The target was a bacterial J domain-containing protein: MTSSRDYYGILGLKESASFEDIKKRFRQLALKYHPDRNPGDPISEEMFKLVAEAYHVLSDQERRRLYDHKGHEGLKERGYRGFKRTADVLRTFSSEFFDFLGIAGTGSQRHPSRGADLCF

The starting antibody Fv, numbered sequentially along each chain, was: VH: QVQLKESGPGLVQPSQTLSLTCTVSGFSLTSSNVNWVRQATGRGLEWMGGVDYDGSTGYNSALKSRLTITRDTSKSQVFLKMHSLQSEDTATYYCARLGERGHRTIRGLAAWGQGTTVTVSS VL: DIQMTQSPASLSASLGETVTIECRASEDNGDNLAWYQQKPGKSPQLLIYNLDDLETGVPSRFSGSGSGTQYSLKINSLQSEDVASYFCQHYFVFIMTFGGGTKLELK

Folding the sequences together gives this model.
């Protein structure tokens, strides 16, 4: 299946990218399309959700293996769905956004990515 | 073997609507991304727009006000309609498909049709 | 839409030379760059995708590179069959943008 929504393409990375590369590109793009920087922009909202979906899949070893072997079809067969709303992205990655925005935090533990998979 | 073939009128008049068909074989439109690219004689390539596997579309912002891309997946056809033709729309029109490796997309147009030449002349 | 500036517009080189063609994007989009070769009277053909990955059948004397907003196509040891026009192309989600092209000729 060929798609304009290839996750490596959304992050601008090769399939061999390290987790650190994936995290770095997520940080850059998620801040670029963040709702606070792009209020009321439907295009930025869609990009924000797509960037989060790419990170959610590629930052998890099992989801990444499935994507690398079976693509979007493999994820769909397992019931994987992207994020419906920007609020869901913000909740799922609240710890990451806390760090990215430079908001002083309590040093929260890195928590598991939850967004699109919560319904399974 | 992946193949794409453009067809349509060779000569159209200004202000008319261009209708082109891309007929594909060797792959399914429900699993592919297909694009239209044009080239005026002796000039560069201009991406016009495309249709993704789920039927969603994207357009070149300079053309989007007069351009519509649709498809009929059962006939393996992608369509281009462009209104309000002018002489600068004279070009060769290509359809092209994103490449794939296994189940993932190559970020490049790996398969191209031969192109169809359209002349806009009064 | 991202703007692509490609240079030079034309280039003359001798057999065996190394040539470099440049593209600059208006925004950093990572590895989402492709290069195409178009021989006279033919459709474009994909040469390089994902910044520096060679398409099947493309000779290893072609290479791509880049970082940030600057990208290059290099042709080592120019051959007569490399006479063509070359285009860079940015790709991001639904949107594609081609550079203006570089016509490569033999001296």
């Amino acid at each position: 299946m060929t798609s304009s929504r290839d996750y490596y393409g959304i992050l601008g990375l090769k399939e061999s990218a390290s987790f650190e590369d994936i995290k770095k590109r997520f940080r850059q793009l998620a801040l670029k399309y963040h709702p606070d920087r792009n209020p009321g922009d439907p295009i930025s909202e869609e990009m924000f959700k797509l960037v989060a979906e790419a990170y959610h899949v590629l930052s998890d070893q099992e989801r990444r293996r499935l994507y690398d072997h079976k693509g979007h079809e493999g994820l769909k067969e397992r019931g994987y769905r992207g994020f419906k709303r920007t609020a869901d992205v913000l909740r799922t990655f609240s710890s990451e956004f806390f760090d990215f925005l430079g908001i002083a935090g309590t040093g929260s533990q890195r928590h598991p990515s939850r967004g699109a998979d919560l319904c399974f | 073997q992946v193949q794409l073939k453009e067809s349509g009128p060779g000569l159209v008049q200004p202000s008319q609507t261009l209708s082109l068909t891309c007929t594909v074989s060797g792959f399914s439109l429900t699993s592919s991304n297909v694009n239209w690219v044009r080239q005026a004689t002796g000039r560069g390539l201009e991406w016009m727009g495309g249709v993704d596997y789920d039927g969603s579309t994207g357009y070149n912002s300079a053309l989007k006000s007069r351009l519509t891309i649709t498809r009929d997946t059962s006939k393996s056809q992608v369509f281009l309609k462009m209104h309000s033709l002018q002489s600068e729309d004279t070009a060769t029109y290509y359809c092209a498909r994103l490449g794939e490796r296994g189940h993932r997309t190559i970020r490049g147009l790996a398969a191209w049709g031969q192109g169809t030449t359209v002349t806009v002349s009064s | 839409d991202i703007q692509m500036t490609q240079s030079p517009a034309s280039l003359s080189a001798s057999l065996g030379e190394t040539v470099t063609i440049e593209c600059r994007a208006s925004e950093d989009n990572g590895d989402n760059l492709a290069w195409y070769q178009q021989k006279p009277g033919k459709s474009p053909q994909l040469l390089i995708y994902n910044l520096d990955d060679l398409e099947t059948g493309v000779p290893s004397r072609f290479s791509g590179s880049g970082s940030g907003t600057q990208y290059s196509l290099k042709i080592n040891s120019l051959q007569s069959e490399d006479v063509a026009s070359y285009f860079c192309q940015h790709y991001f989600v639904f949107i594609m943008t081609f550079g203006g092209g570089t016509k490569l000729e033999l001296k």

Every structure and binding outcome here came from prediction, not measurement.

The first mutant combined heavy-chain D54W and T105L. D54 had formed a salt bridge with target R5, while T105 touched target T2 and D6 and hydrogen-bonded to the S3 backbone. Against the starting design, the reference until a mutant bettered it, predicted binding was far inferior. No reliable pose emerged; bulky hydrophobic groups may have disrupted these polar contacts.

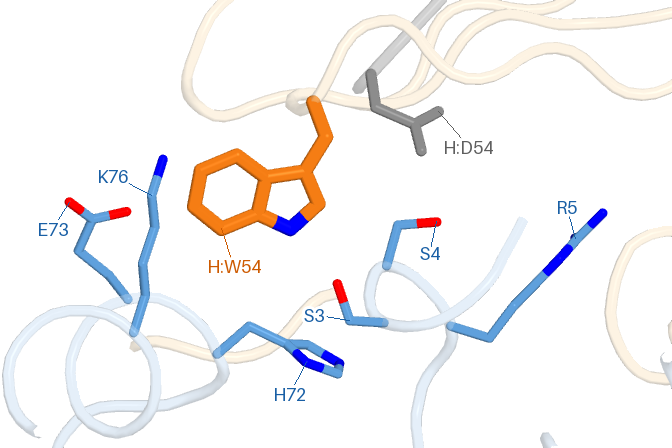
Heavy-chain D54W (old side chain gray, new orange) near target S3, S4 and R5 (blue). In every panel, a dashed line is a polar contact in that particular model; the description keeps to bonds found in a majority of the models.

Next came heavy-chain D52E and L98I. D52 had hydrogen-bonded to target S3 and S4 and paired with R5; heavy-chain L98 only grazed the target. Predicted affinity decreased. E52 kept just the salt bridge, and neighbouring bonds to target R5 vanished, suggesting that the longer acid fitted poorly.

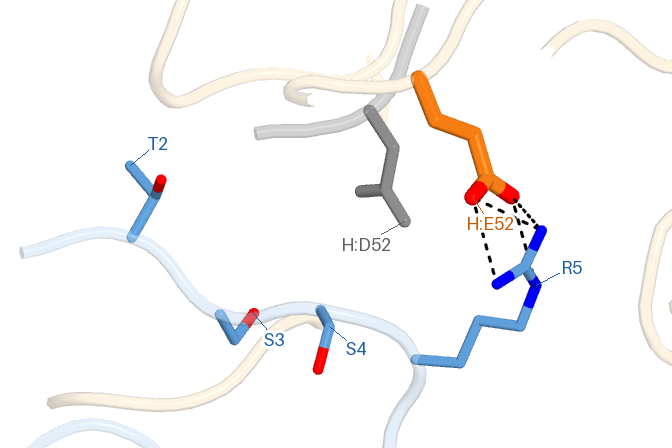
Heavy-chain D52E near target S3, S4 and R5.

Heavy-chain D54Q neutralized a partner of target R5, while light-chain D31E lengthened a residue lying against target G12, L13 and K14. Modeling suggested that affinity was retained, and the reference stood. Q54 hydrogen-bonded to target S4 and E31 to the target K14 backbone, perhaps offsetting the lost salt bridge.

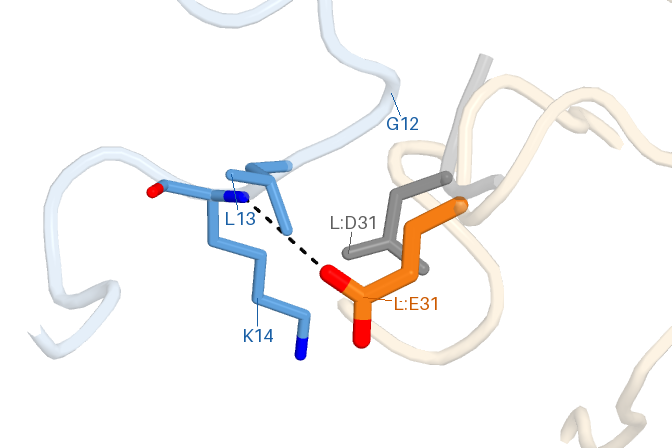
Light-chain D31E beside target G12, L13 and K14.

Heavy-chain S32L altered a marginal contact with target T2, and heavy-chain R107K replaced an arginine engaging target D6, Y8, G9 and L13. Predicted binding was inferior to the reference. Lysine still reached target D6 and G9 but lost Y8 and the L13 backbone hydrogen bond, probably because it lacks arginine's broad, many-donor guanidinium group.

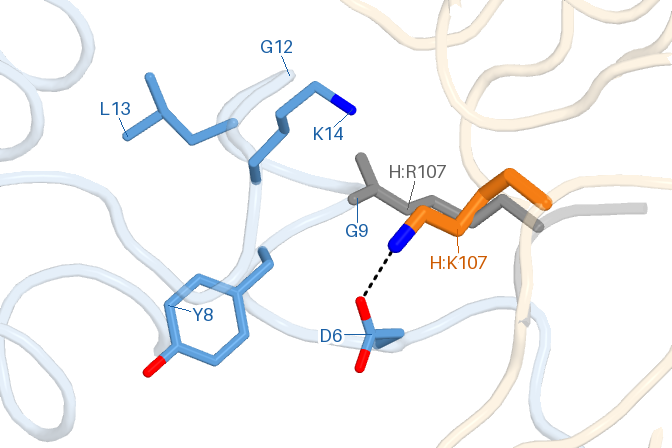
Heavy-chain R107K near target D6, Y8, G9 and L13.

Heavy-chain Y53M, H103E and T105R accompanied light-chain F94H. Heavy-chain H103 had rested against target H69 and K70, and the others against the target's N-terminal segment. Computed affinity fell. The pose shifted, with M53 and R105 engaging target S4 and the other two making little contact, so no single cause could be assigned.

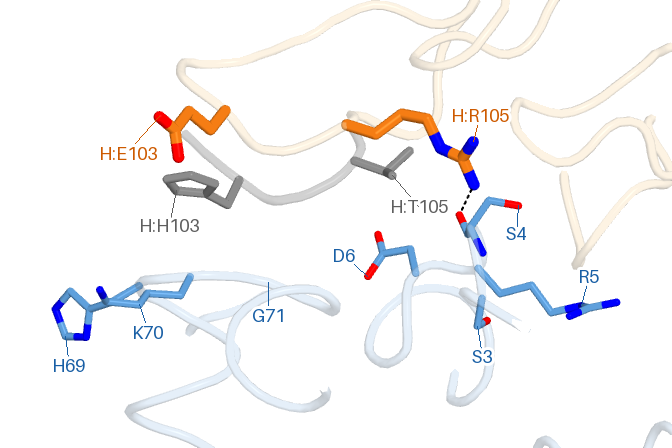
Heavy-chain T105R and H103E with target S4, H69 and K70.

Heavy-chain S31Q and S32A were combined with light-chain E27R and G30L. S31 had contacted target M1 and T2, and E27 had paired with target K32; the others were peripheral. Modeling suggested a large loss of affinity. There was no dependable pose to interpret, though arginine facing a lysine could have introduced repulsion.

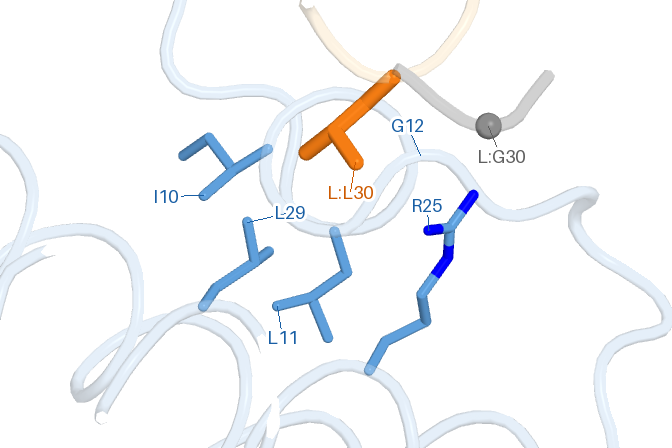
Light-chain G30L near target G12, R25 and L29.

Heavy-chain R107F replaced the salt-bridge partner of target D6, and light-chain Y91L a ring touching target S4. The mutant's predicted binding was inferior. F107 lay against target S4 and G9, while L91 made no lasting contact. Phenylalanine's inability to supply arginine's polar bonds probably contributed.

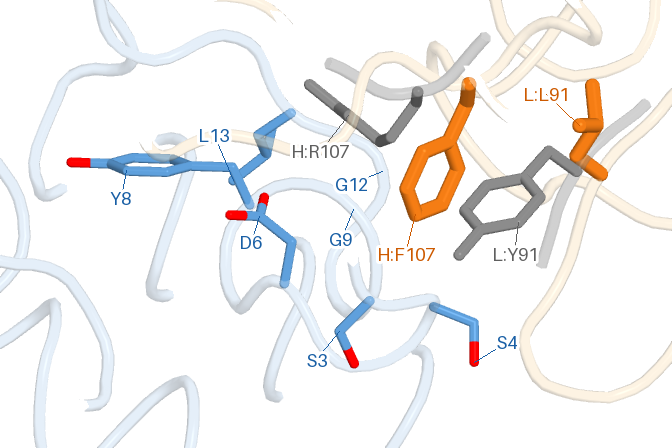
Heavy-chain R107F and light-chain Y91L near target S4, D6 and G9.

Heavy-chain Y53D and light-chain F92E exchanged rings for acids. Y53 had touched target M1 and S3 and hydrogen-bonded to R5; light-chain F92 had covered target I10 and M47. Predicted affinity increased, making this the reference. D53 formed a salt bridge with target R5. E92 found no steady partner, but light-chain V93 now reached target S4 and I10. Charge pairing plausibly helped, although neither substitution was tested alone.

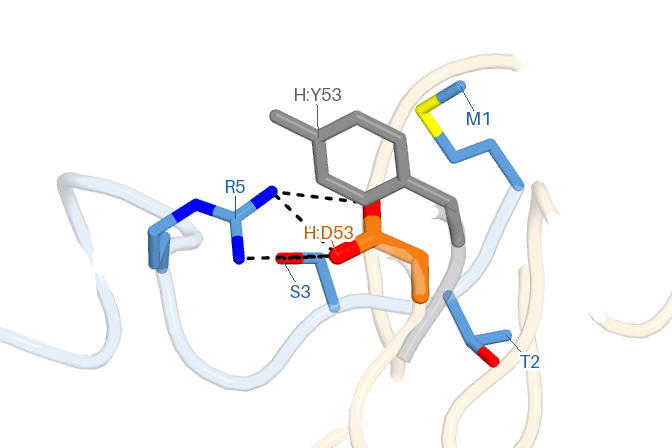
Heavy-chain Y53D near target M1, S3 and R5.

Heavy-chain T105M came with light-chain G30K, D31N and V93F. On the target, the threonine had engaged T2 and S3, the glycine grazed G12 and R25, the aspartate met G12 and K14, and the valine touched S4, I10 and M47. Modeling suggested that much affinity was lost. F93 contacted target M47 and L50, but M105 and N31 lost their bonds to the target backbone, and K30 approached target K32. Missing hydrogen bonds and like-charge repulsion were both plausible causes.

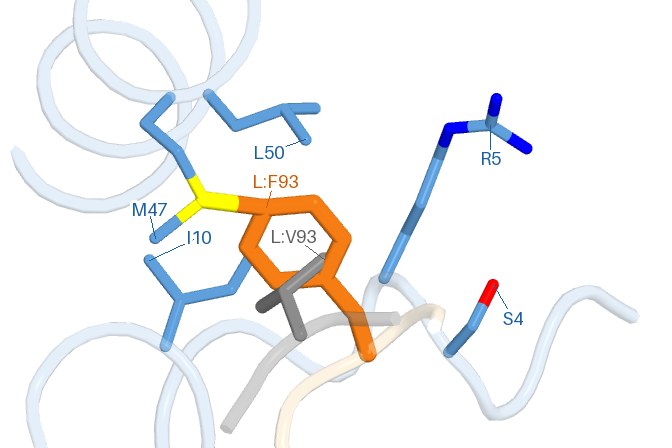
Light-chain V93F near target I10, M47 and L50.

Heavy-chain T105S trimmed the residue contacting target T2 and S3, while light-chain G30Y enlarged one skimming target G12 and R25. Computed binding was inferior to the reference. Y30 gained contacts with target R25, Q28 and L29. S105 kept its hydrogen bond, but several heavy-chain contacts with target T2 disappeared, hinting that threonine's methyl group helped seat this segment.

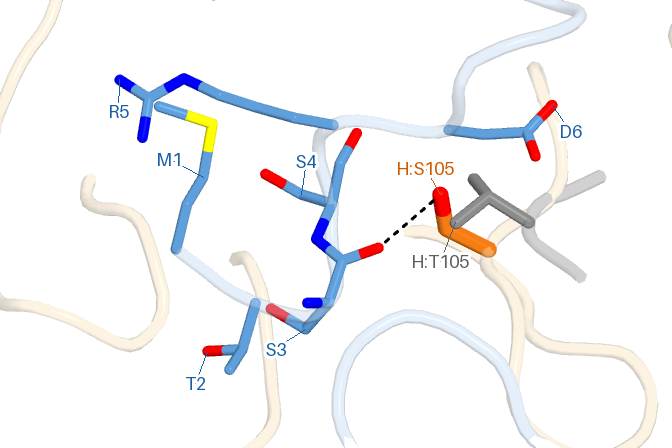
Heavy-chain T105S beside target T2 and S3.

Heavy-chain E100Q and light-chain D31Y followed. E100 had engaged target M1 and T2, and D31 target G12 and K14. Predicted affinity rose, and both substitutions entered the reference. Q100 made little contact, whereas Y31 kept the backbone bond to target G12 and lay across G12, L13 and K14. Broader coverage of this loop may explain the gain.

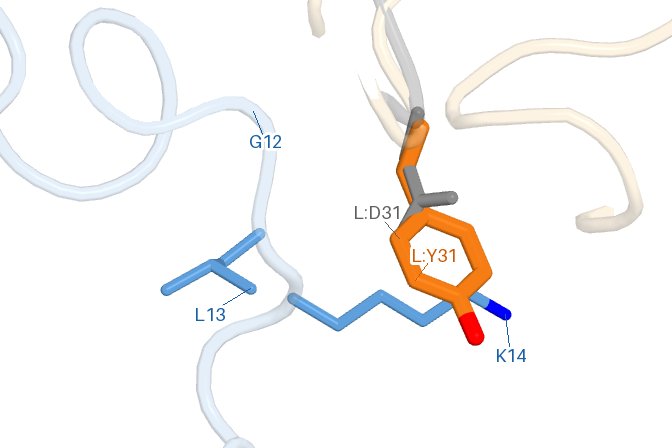
Light-chain D31Y beside target G12, L13 and K14.

Light-chain Y91N and E92D changed a tyrosine now only brushing target S3 and S4 and a glutamate now hydrogen-bonded to target Y33. Modeling suggested that the binder lost affinity. N91 had no persistent contact, and D92 lost the hydrogen bond, probably through shorter reach. Heavy-chain bonds to target S3 and S4 also disappeared.

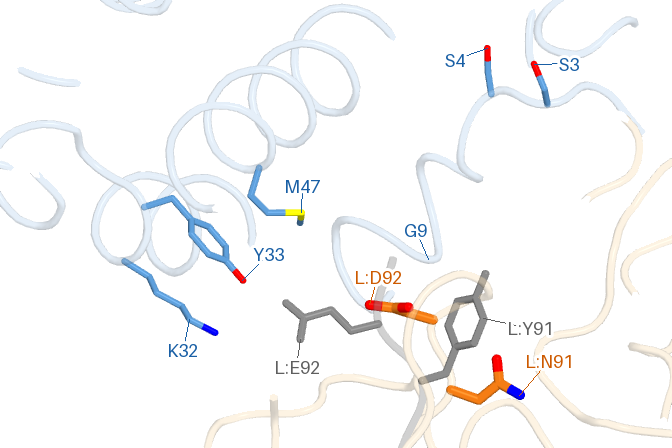
Light-chain E92D and Y91N with target S4, G9 and Y33.

Heavy-chain S56T and H103F joined light-chain N29L and D53E. Light-chain D53 had paired with target K14; the others made only glancing contacts, H103 with target M1 and H69. Predicted binding was superior, and this mutant became the reference. F103 settled against target K70 and G71, and E53 added close contact to its salt bridge with target K14. These seemed the likelier contributors, since the other two remained peripheral.

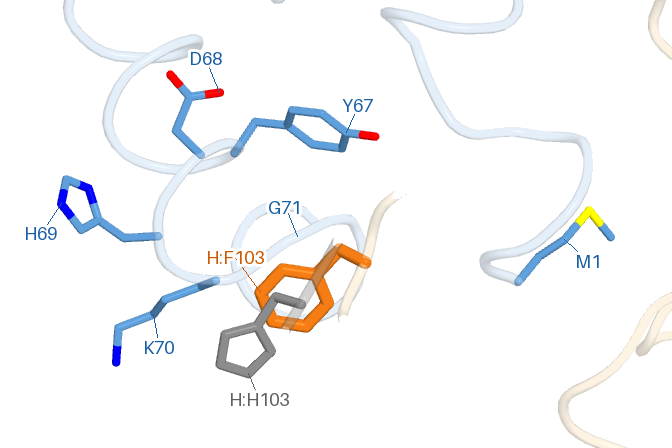
Heavy-chain H103F near target H69, K70 and G71.

Heavy-chain S32Y and N33Y enlarged two residues that scarcely reached target S3. Predicted affinity was maintained, and neither was adopted. Both rings merely skimmed that serine, suggesting room for bulk but little to gain.

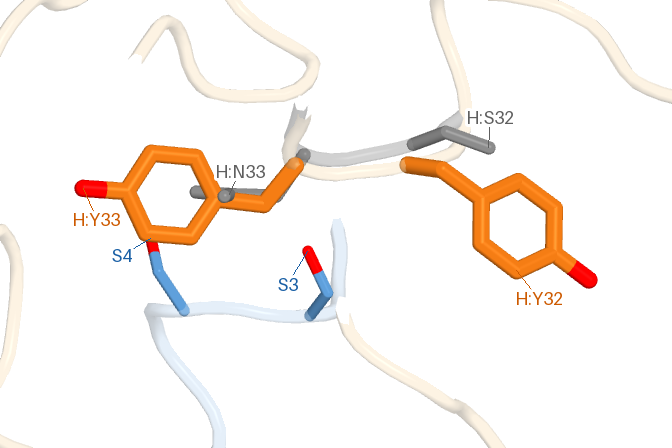
Heavy-chain N33Y and S32Y near target S3 and S4.

Heavy-chain D52N and R107E were combined with light-chain Y31F and F94I. On the target, the aspartate had bonded to S4 and the arginine to the Y8 and L13 backbones; the tyrosine covered G12 to K14, and the phenylalanine now met E46, M47 and L50. Modeling suggested a loss of affinity. F31 preserved tyrosine's contacts, so the cost probably lay elsewhere: N52 and E107 lost those hydrogen bonds, although E107 paired with target R5, and I94 left its helical patch.

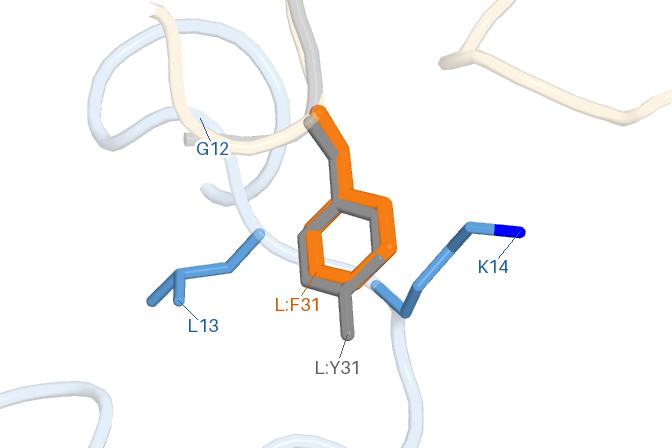
Light-chain Y31F beside target G12, L13 and K14.

Heavy-chain D53E and D54V changed one acid now bonded to the target T2 backbone and another just grazing target M1 and R5. Predicted binding was indistinguishable from the reference, which was kept. E53 bonded to target S4 while heavy-chain D52 switched from target S4 to R5, apparently an even exchange. V54 stayed marginal.

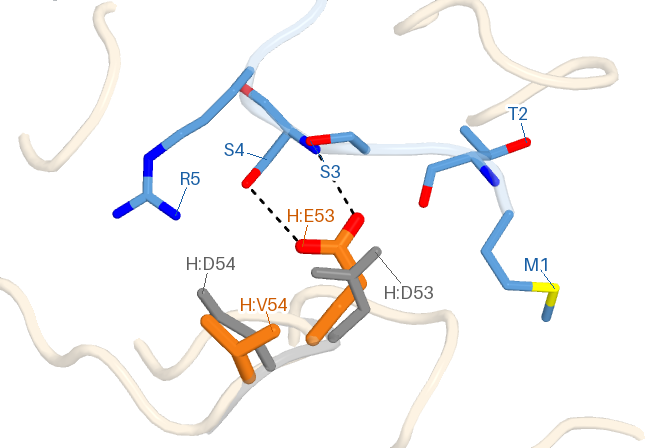
Heavy-chain D53E and D54V near target T2, S4 and R5.

Heavy-chain R107S came with light-chain E27G, L29F and Y91L. R107 had held the target Y8 and L13 backbones, and E27 had paired with target K32; the others made faint contacts. Computed affinity decreased sharply. S107, G27 and L91 had no stable partners, and F29 remained peripheral. Removing two polar anchors together was the likely cause.

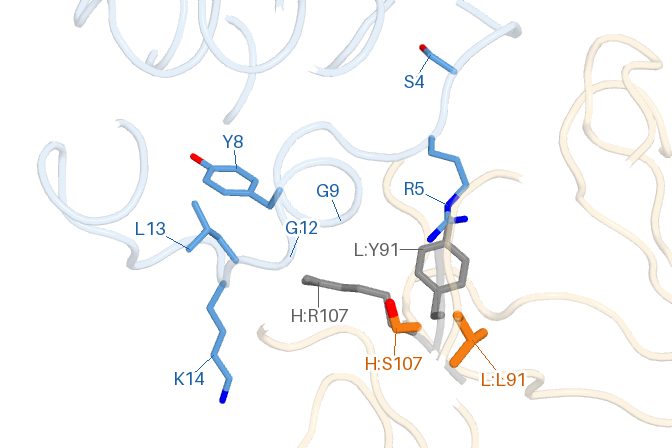
Heavy-chain R107S and light-chain Y91L near target Y8, G9 and L13.

The best design carried heavy-chain Y53D, S56T, E100Q and H103F with light-chain N29L, D31Y, D53E and F92E. It had a confidently modeled interface and was predicted to bind far better than the start.

Its sequence was: VH: QVQLKESGPGLVQPSQTLSLTCTVSGFSLTSSNVNWVRQATGRGLEWMGGVDDDGTTGYNSALKSRLTITRDTSKSQVFLKMHSLQSEDTATYYCARLGQRGFRTIRGLAAWGQGTTVTVSS VL: DIQMTQSPASLSASLGETVTIECRASEDLGYNLAWYQQKPGKSPQLLIYNLDELETGVPSRFSGSGSGTQYSLKINSLQSEDVASYFCQHYEVFIMTFGGGTKLELK

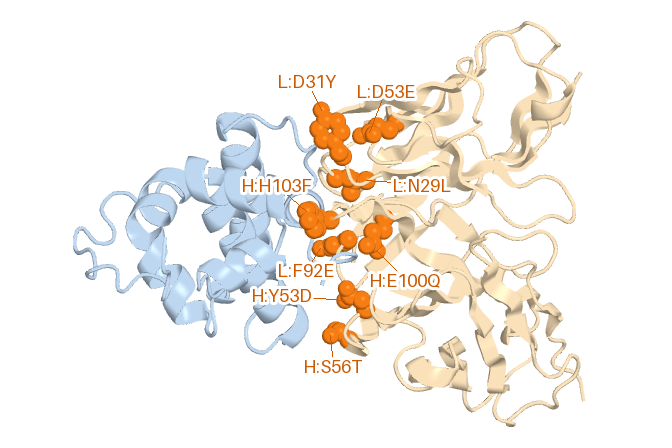
The final complex, with the target pale blue, the binder pale orange and substituted side chains as orange spheres.

In the heavy chain, the predictions favored precise polar contacts along the target's N-terminal region: D52 to target S4, T105 to target S3 and D6, and R107 to the target Y8 and L13 backbones. Every mutant altering one of these fared worse, though always alongside other substitutions. They also favored an acid at heavy-chain position 53 and a phenylalanine at 103 against target K70 and G71. Heavy-chain R104, never varied, paired with target E15 and D68.

In the light chain, the predictions favored acids facing basic residues: E27 and E92 at target K32, D28 at target R25, and D52 and E53 at target K14. Nonpolar contact came from an aromatic ring at position 31 over target G12 to K14, and from V93 and F94 around target M47. They argued against positive charge near target K32, shortening light-chain E92, replacing light-chain Y91, and trading hydrogen bonds to the target backbone for bulk.